# Substitutions in a nanobody against an archaeal cysteine dioxygenase

The starting design was a 118-residue nanobody modelled against a cysteine dioxygenase from Archaea. All structures and binding changes were computed, not measured in the lab.

Target sequence: MAATDNDPTPEYFHEDDRLEEFVELVHETAEEYEDIPALLDALEDPFEALLRDDDWLPDSFCELPGEDEEGKGNMGEDIAQWLLYRFGNKLALFTLVLPPGASTPVHDHLAWGLVGIFSGAQREDFYRRVDDGGHEGDADLEKLRSERNGPGDYYRLVPPNNDIHSVETVSDEPSVSVHLLGADVGCLERHAFDVDEGEVELFHSGYSNVACDVVMDPPSGDRVHGNGHDHGDHNHTHDGDDNEHAHDHGDLLEHDD

Starting nanobody: QVQLVESGGGLVQAGGSLRLSCAASGFTPLIYAMAWFRRAPGKEREFVAAIRLNTGRTFYTDSVKGRFTISRDHAKNTVSLQMNSLRPEDTAVYYCATRWWMGDTDYWGQGTRVTVSA

The predicted pose of the binder on its target:
Amino acid sequence: MAATDNDPTPEYFHEDDRLEEFVELVHETAEEYEDIPALLDALEDPFEALLRDDDWLPDSFCELPGEDEEGKGNMGEDIAQWLLYRFGNKLALFTLVLPPGASTPVHDHLAWGLVGIFSGAQREDFYRRVDDGGHEGDADLEKLRSERNGPGDYYRLVPPNNDIHSVETVSDEPSVSVHLLGADVGCLERHAFDVDEGEVELFHSGYSNVACDVVMDPPSGDRVHGNGHDHGDHNHTHDGDDNEHAHDHGDLLEHDD
Amino acid sequence: QVQLVESGGGLVQAGGSLRLSCAASGFTPLIYAMAWFRRAPGKEREFVAAIRLNTGRTFYTDSVKGRFTISRDHAKNTVSLQMNSLRPEDTAVYYCATRWWMGDTDYWGQGTRVTVSA
Repeated sequence: MAATDNDPTPEYFHEDDRLEEFVELVHETAEEYEDIPALLDALEDPFEALLRDDDWLPDSFCELPGEDEEGKGNMGEDIAQWLLYRFGNKLALFTLVLPPGASTPVHDHLAWGLVGIFSGAQREDFYRRVDDGGHEGDADLEKLRSERNGPGDYYRLVPPNNDIHSVETVSDEPSVSVHLLGADVGCLERHAFDVDEGEVELFHSGYSNVACDVVMDPPSGDRVHGNGHDHGDHNHTHDGDDNEHAHDHGDLLEHDD
Repeated sequence: QVQLVESGGGLVQAGGSLRLSCAASGFTPLIYAMAWFRRAPGKEREFVAAIRLNTGRTFYTDSVKGRFTISRDHAKNTVSLQMNSLRPEDTAVYYCATRWWMGDTDYWGQGTRVTVSA
């Protein structure tokens, strides 16, 4: 069971020497560097190496989800987010599988990260928030850039100014991206934005293979002011989808409920 | 909060047509697809058709391909199901549903009854 207290334990959902080696390096590096740009500078080459190694990541973490229990999954090519590794609310490593032409909403992460393309191709649109957060449910965003990324390409996420994007698969096959985040972002309430209407709401994405036992609130100061609405009814819950002697020494963003 | 209201059901003779509509209120960018399901008397609910909201891509179960067409009216925030060449086997309660981005959260309408007489 994942530890949600101040003494988390490593949780691997796939066993592979290269994955474990990478994760150990992330923990060590996070112990060395409190400065997020410096941390990410140190991690980019190892991360790129992992992206280019095609033997560590099994097919099951690269596939769209199958039909669910109710037989309703024949909307066919649903989106999947497969958790590989988690360390409390300090670190998460997961894949995102998007079918051709599928796109995410515009959303933030509230954590540092590295995102890289394992297979297929994605277009990422990047934004920053330019309002002061003073009017509940409203957000004003500025589009910064668009990128087209293919296998081995990667980018960083740095809150609060550079962690907001949307992602679309632009290849004919599904895209697979690998996401290293400094929080358990699947089980973290974050923001989704309607850029055209200037609106914002809270959401969490969950994971396809791991349930969220607890959904964490955003850190103070990043909270949506006044939308107030839950993201759903009883069908919008935490279901289904949240080592070495590693210590949390890093400068990771942490949210406790 | 999302609410889904289906309309357009009724009684029709075999070979006839009906058009179902689903009006969504409380719409959010977190909804990536809308779908139609149906439940025939004494049977499990089954998938009929879906449309991805950002791309317009459509999906159909085999038994309705070529007869049913799902479409979206962006201006009216509605999704429709045009049902042609109806058969008695199409008799069911038809439900509109949403699929949410990055999760297993669905909202369902109350359903609209379609009866196809021989």

Residues are numbered sequentially along each chain, not by an antibody scheme.

All three of the nanobody's binding loops (CDRs) met the target. In CDR1, Thr28, Pro29 and Leu30 lay against the target strands carrying Ala192, Asp194, Glu201 and Phe203. CDR2 reached the target loop around Gly101, and its Arg57 formed a salt bridge with target Glu77. In CDR3, Arg99 paired with target Asp78, while Trp101 and Met102 both leaned on target Ile79.

Each mutant was built on and compared with the current lead, the best design up to that point.

## 1. T55S

The T55S substitution boosted predicted affinity, and the mutant became the current lead. In CDR2, Thr55 had rested against target Gly101, which serine only grazed. The nanobody shifted, bringing its Tyr32 and Arg52 against target Ala102 and letting Arg52 hydrogen-bond to the backbone of target Pro100. Removing a methyl group may have given it room to settle.

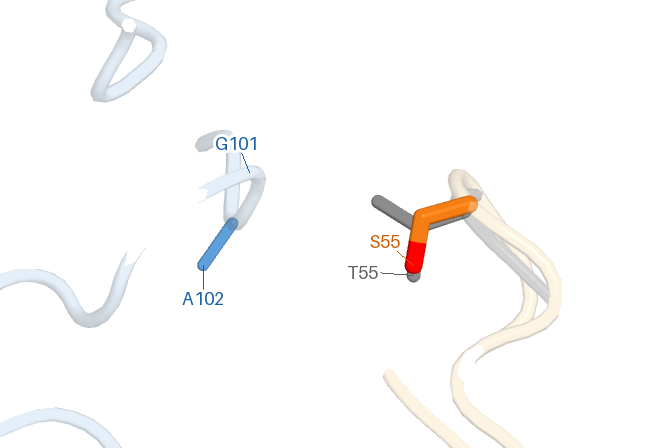
T55S beside target Gly101 and Ala102, with the old side chain gray, the new one orange and target residues blue. In every panel, a dashed line is a polar contact in that particular model; the discussion ignores those that don't recur across predictions.

## 2. F59Y

For F59Y, the computed consequence was a loss of binding. Phe59 in CDR2 had covered target Gly76 and Glu77, whereas tyrosine lay against target Met75. The pose shifted, and binder Tyr32 left target Ala102. Accommodating the added hydroxyl may have cost more than it returned.

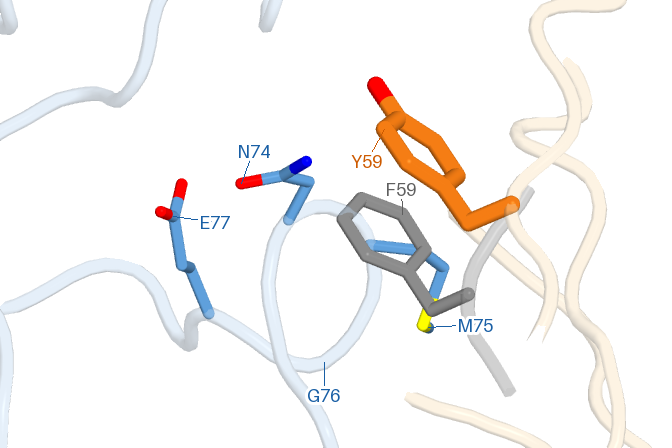
F59Y with target Asn74, Met75, Gly76 and Glu77.

## 3. T28H

Given T28H, binding was expected to be greatly diminished. Thr28 had hydrogen-bonded to target Glu201, and the mutant could not be placed reliably on the target. Histidine can also form hydrogen bonds, but its larger ring may not have fitted here.

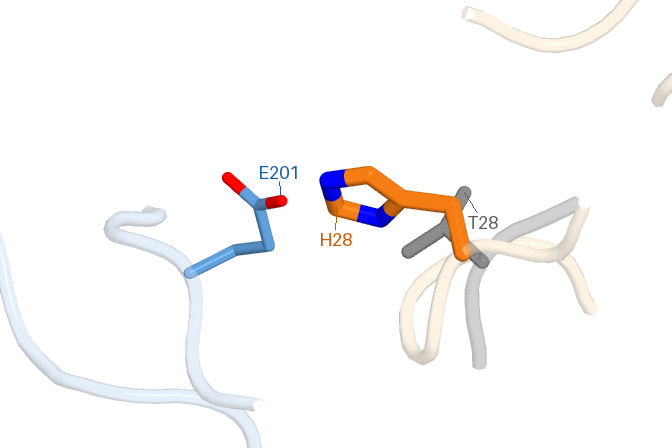
T28H next to target Glu201.

## 4. L30K

Mutant L30K had sharply reduced predicted binding. Leu30 had nestled against target Ala192, Glu201 and Phe203, and lysine yielded no trustworthy complex. Despite the nearby glutamate, this largely nonpolar patch probably made a poor home for a charge.

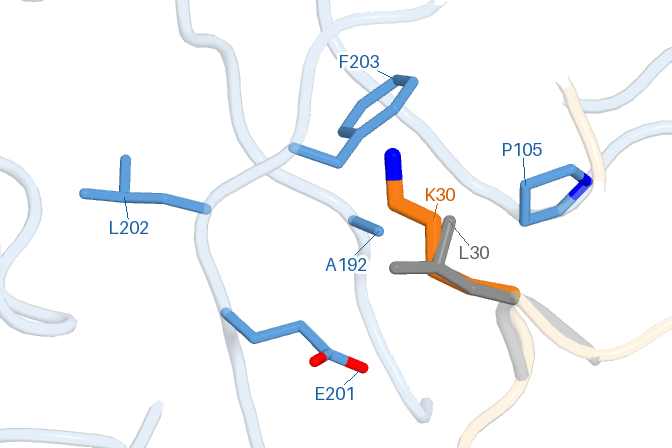
L30K laid onto the earlier design's pose, near target Ala192, Glu201 and Phe203.

## 5. L53W and T105L

Judged against the current lead, L53W with T105L conferred improved predicted binding, and both were carried forward. Neither position 53 in CDR2 nor 105 in CDR3 touched the target consistently, before or after. The pose shifted, however: binder Phe27 gained contact with target Ala192, Phe193 and Asp194, while binder Thr28 and Leu30 let go of target Glu201. The effect may have been indirect, and neither substitution could take sole credit.

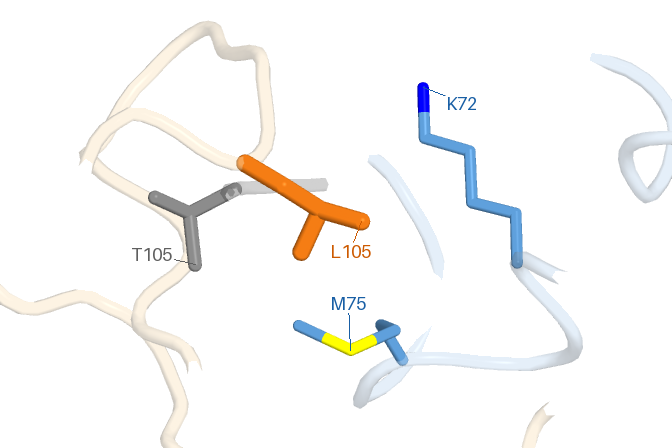
T105L with target Lys72 and Met75.

## 6. L30V

With L30V in place, the modelled binder underperformed the current lead. Leu30 had by now spanned target Pro105, Ala192 and Phe203, but valine reached only Pro105. As the pose adjusted, binder Phe37 left target Lys72, and binder Met102 traded target Ser205 for Tyr207 and Ser208. Together with L30K, this suggested that position 30 needed both nonpolar character and leucine's reach.

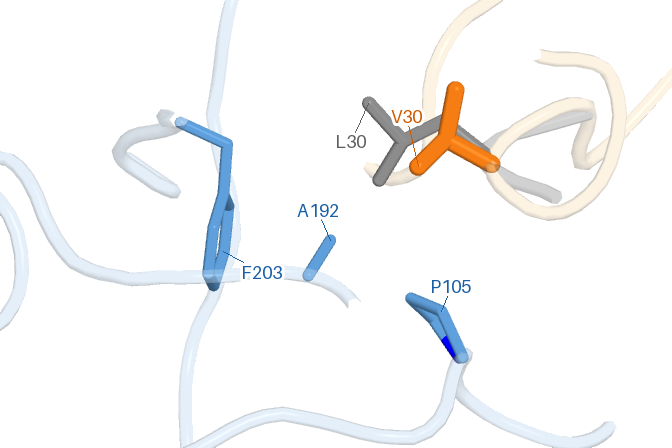
L30V among target Pro105, Ala192 and Phe203.

## 7. F27Y and Y107L

The F27Y and Y107L pair severely compromised predicted affinity. Phe27 in CDR1 had lain across target Ala192 to Asp194 and Glu199 to Glu201, while Tyr107 in CDR3 had no lasting contact. The mutant had no dependable placement. A hydroxyl crowding those strands was a plausible cause, although the two substitutions were not separated.

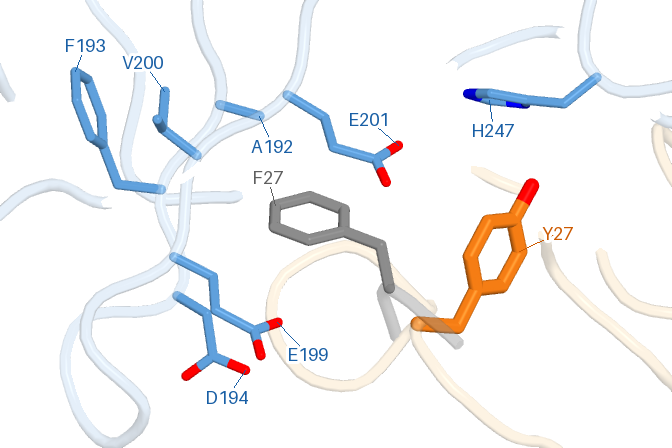
F27Y laid onto the earlier design's pose, near target Ala192 to Asp194 and Glu199 to Glu201.

## 8. Y107Q

Y107Q made little difference to computed binding and was not kept. Neither tyrosine nor glutamine engaged the target steadily. This tolerance cast further suspicion on F27Y in the previous mutant, though leucine at 107 was never tried alone.

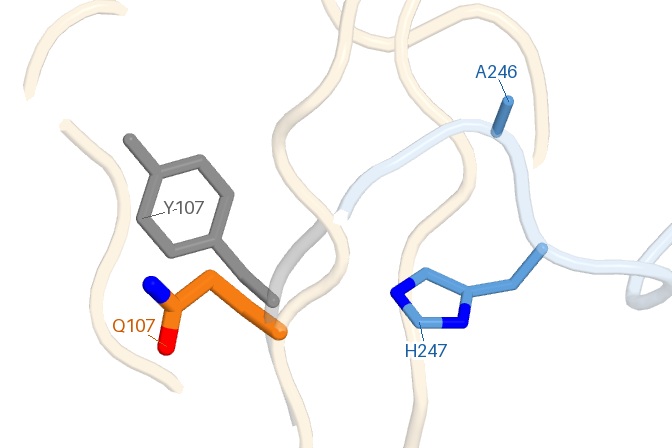
Y107Q with target Ala246 and His247.

## 9. R52Q and W100R

Given R52Q and W100R, improved binding was expected, and both entered the current lead. In CDR2, Arg52 had formed a salt bridge with target Glu77 and contacted Pro100 and Ala102; glutamine instead hydrogen-bonded to the Glu77 backbone. In CDR3, Trp100 had lacked a steady partner, whereas arginine brushed target Phe203 and His204. Binder Ala33 and Phe59 also gained contact with target Met75. The Arg52 salt bridge thus seemed dispensable in this pairing, but which substitution drove the gain remained unresolved.

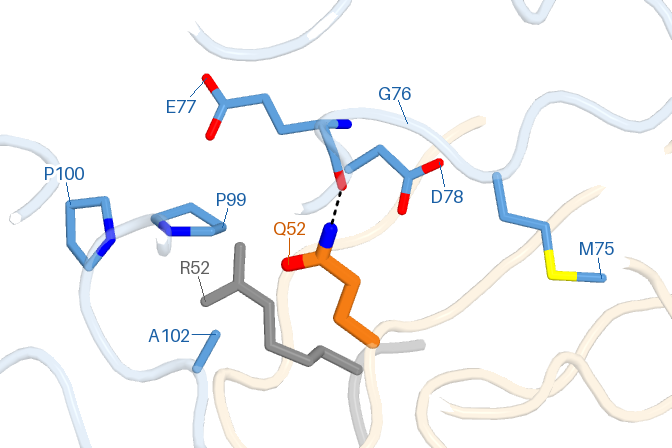
R52Q near target Glu77, Pro100 and Ala102.

## 10. A35F and W101Y

The mutant carrying A35F and W101Y had far weaker predicted binding. Ala35 in CDR1 had touched target Met75, and Trp101 had spread over target Ile79, Thr104, Pro105, Phe203 and Ser205. No convincing complex emerged. Phenylalanine may have crowded the methionine, tyrosine may have covered too little of tryptophan's patch, or both.

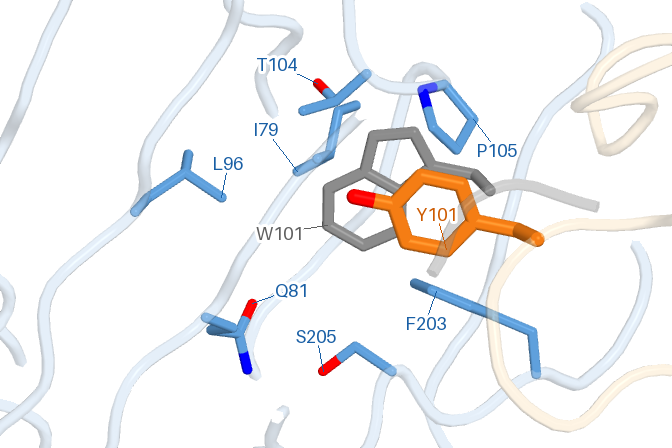
W101Y amid target Ile79, Thr104, Pro105, Phe203 and Ser205.

## 11. R99Q

Relative to the current lead, R99Q conferred greatly diminished binding in the prediction. Arg99 had lain along target Met75 while forming its salt bridge with Asp78, and the mutant's position was too uncertain to interpret. Shorter and uncharged, glutamine could not reproduce that ion pair, which probably explained the loss.

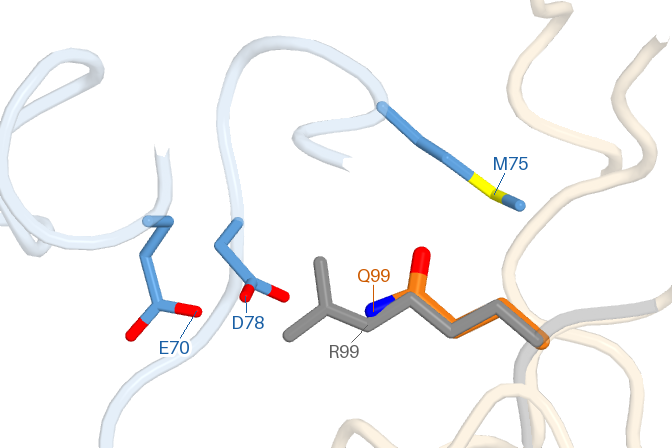
R99Q laid onto the earlier design's pose, with target Glu70, Met75 and Asp78.

## 12. N54S

With N54S in place, the binder was predicted to outbind the current lead, and replaced it. Asn54 in CDR2 had hydrogen-bonded to target Ser103. Serine kept that interaction and added bonds to the backbone of target Gly101 and Ser103, while binder Tyr32 gained a bond to the backbone of target Glu77. The short hydroxyl side chain apparently fitted the loop more closely than the amide.

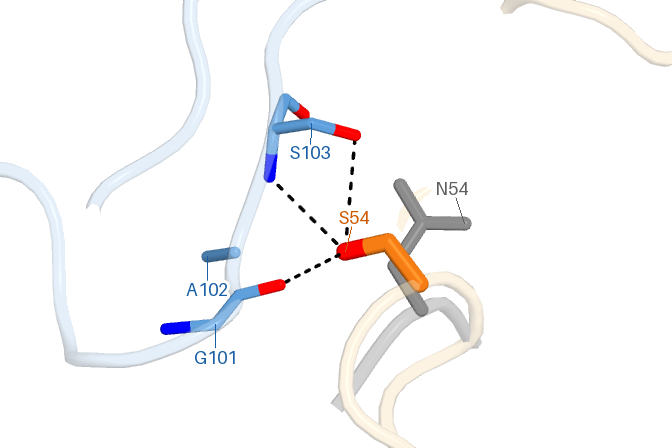
N54S beside target Gly101, Ala102 and Ser103.

## 13. P29E and A35W

Together, P29E and A35W compromised predicted affinity. Pro29 had sat on target Phe193 and Asp194, and Ala35 on target Met75. The mutant adopted a different pose, with Glu29 against target Val158 and Trp35 against target Pro218. Either a charge near target Asp194 or bulk beside Met75 could have disfavored the original site.

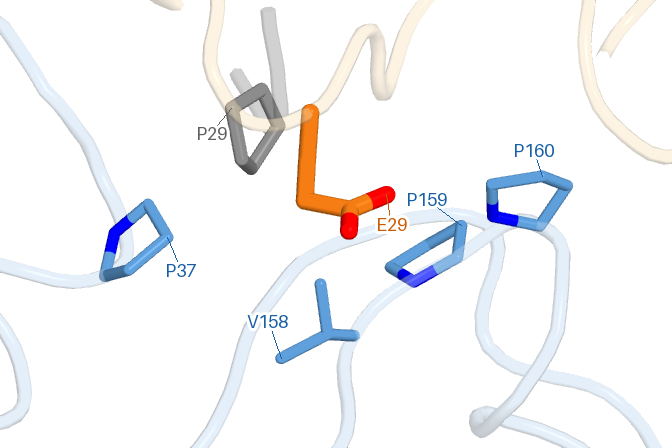
P29E with the old binder laid onto the new pose, near target Pro37, Val158, Pro159 and Pro160.

## 14. S54N and L105T

The consequence of S54N with L105T was a large loss of computed binding. Both restored starting residues. Asn54 gave up serine's bonds to the target backbone, and Thr105 lacked the contact with target Met75 that Leu105 had by then acquired. Binder Arg100 also lost a hydrogen bond to the backbone of target His204. Because the drop exceeded the gain from N54S alone, Leu105 probably contributed too.

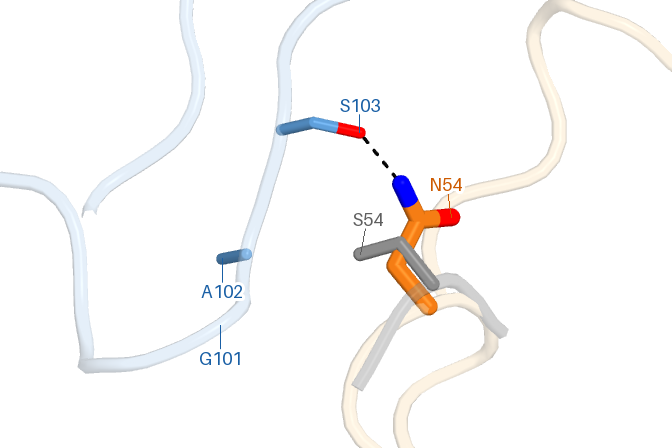
S54N beside target Gly101, Ala102 and Ser103.

## 15. F59E

Given F59E, expected binding was essentially unaltered, and the current lead stayed. Glutamate exchanged the ring's contacts with target Gly76 and Glu77 for contacts with Gly73 and Asn74, plus hydrogen bonds to the backbone of Asn74 and Met75. Those bonds, which tyrosine had not made, may have offset the lost packing.

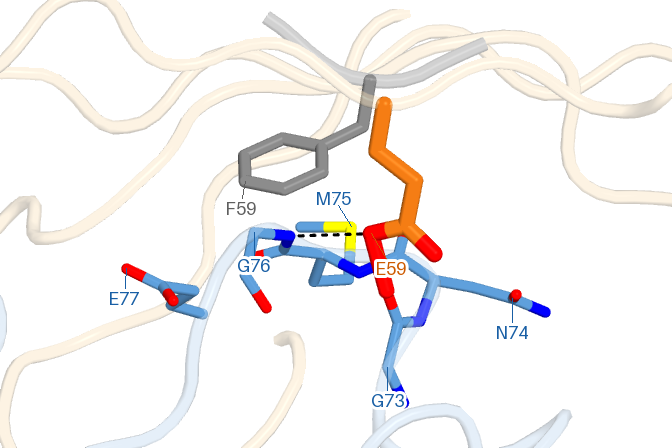
F59E along the target stretch from Gly73 to Glu77.

## 16. P29Y

Mutant P29Y showed greatly diminished modelled binding. Tyrosine kept proline's contacts with target Phe193 and Asp194 and added Ala192. However, the pose shifted, binder Phe27 lost target Ala192 and Phe193, and the backbone of binder Gln1 lost its hydrogen bond to target Glu201. The larger ring seemed to gain contact at its neighbor's expense, and proline's rigidity may also have been missed.

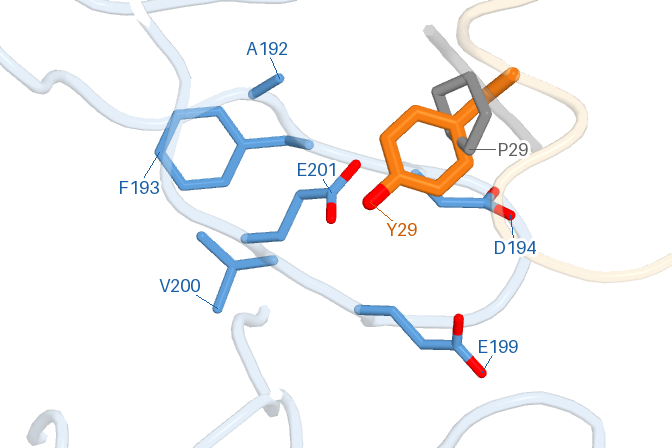
P29Y by target Ala192 to Asp194 and Glu199 to Glu201.

## 17. M102I

Judged against the current lead, M102I conferred weaker predicted binding. Met102 had touched target Ile79, Gln81, Ser205 and Tyr207, and isoleucine retained all but Ser205. The hydrogen bond from binder Arg100 to target His204 also disappeared. Flexible, unbranched methionine probably followed this surface better.

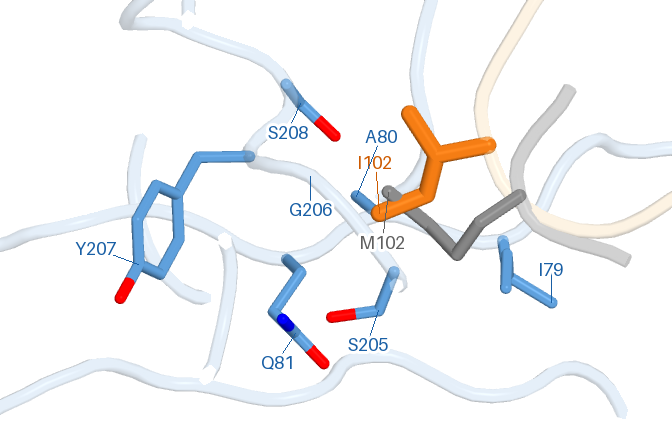
M102I near target Ile79, Gln81, Ser205 and Tyr207.

## The best design

The lead from mutant 12 ranked highest, carrying R52Q, L53W, N54S, T55S, W100R and T105L. Its predicted binding was far better than the starting design's, and its interface was modelled with confidence.

Final nanobody: QVQLVESGGGLVQAGGSLRLSCAASGFTPLIYAMAWFRRAPGKEREFVAAIQWSSGRTFYTDSVKGRFTISRDHAKNTVSLQMNSLRPEDTAVYYCATRRWMGDLDYWGQGTRVTVSA

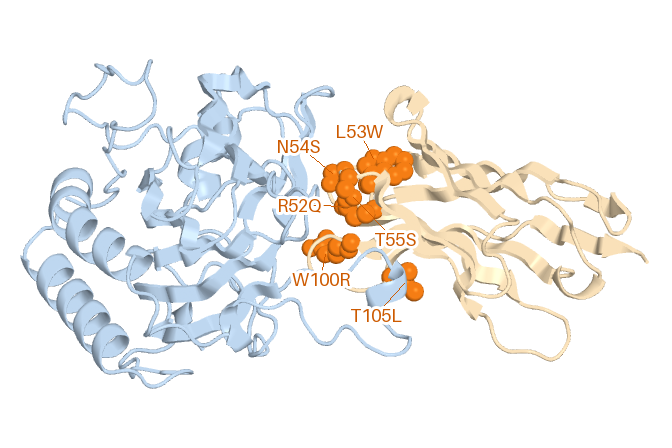
The whole final complex, with the target pale blue, the binder pale orange and side chains that differ from the start as orange spheres.

## What this target wants from a binder

The predictions favored closely fitted nonpolar side chains in CDR1, where Phe27, Pro29 and Leu30 covered the target strands around Ala192 and Phe203. In CDR3, they favored positively charged Arg99 opposite target Asp78 and flexible Met102 beside target Ile79. The best design also kept the broad ring of Trp101 over target Pro105 and Phe203, with small Ala35 and nonpolar Leu105 against target Met75, though these binder positions were changed only in double mutants.

In CDR2, small serines at 54 and 55 were preferred against the target's Gly101 to Ser103 loop. Binder Arg57 retained its salt bridge to target Glu77 but was never varied. Binder position 59 tolerated glutamate, and 107 tolerated glutamine.

The predictions argued against bulky rings at binder positions 28 and 29, lysine or a shorter side chain at 30, tyrosine at 59, removing the charge at 99 and branched isoleucine at 102. Less certainly, they also disfavored tyrosine at 27 or 101 and large aromatics at 35.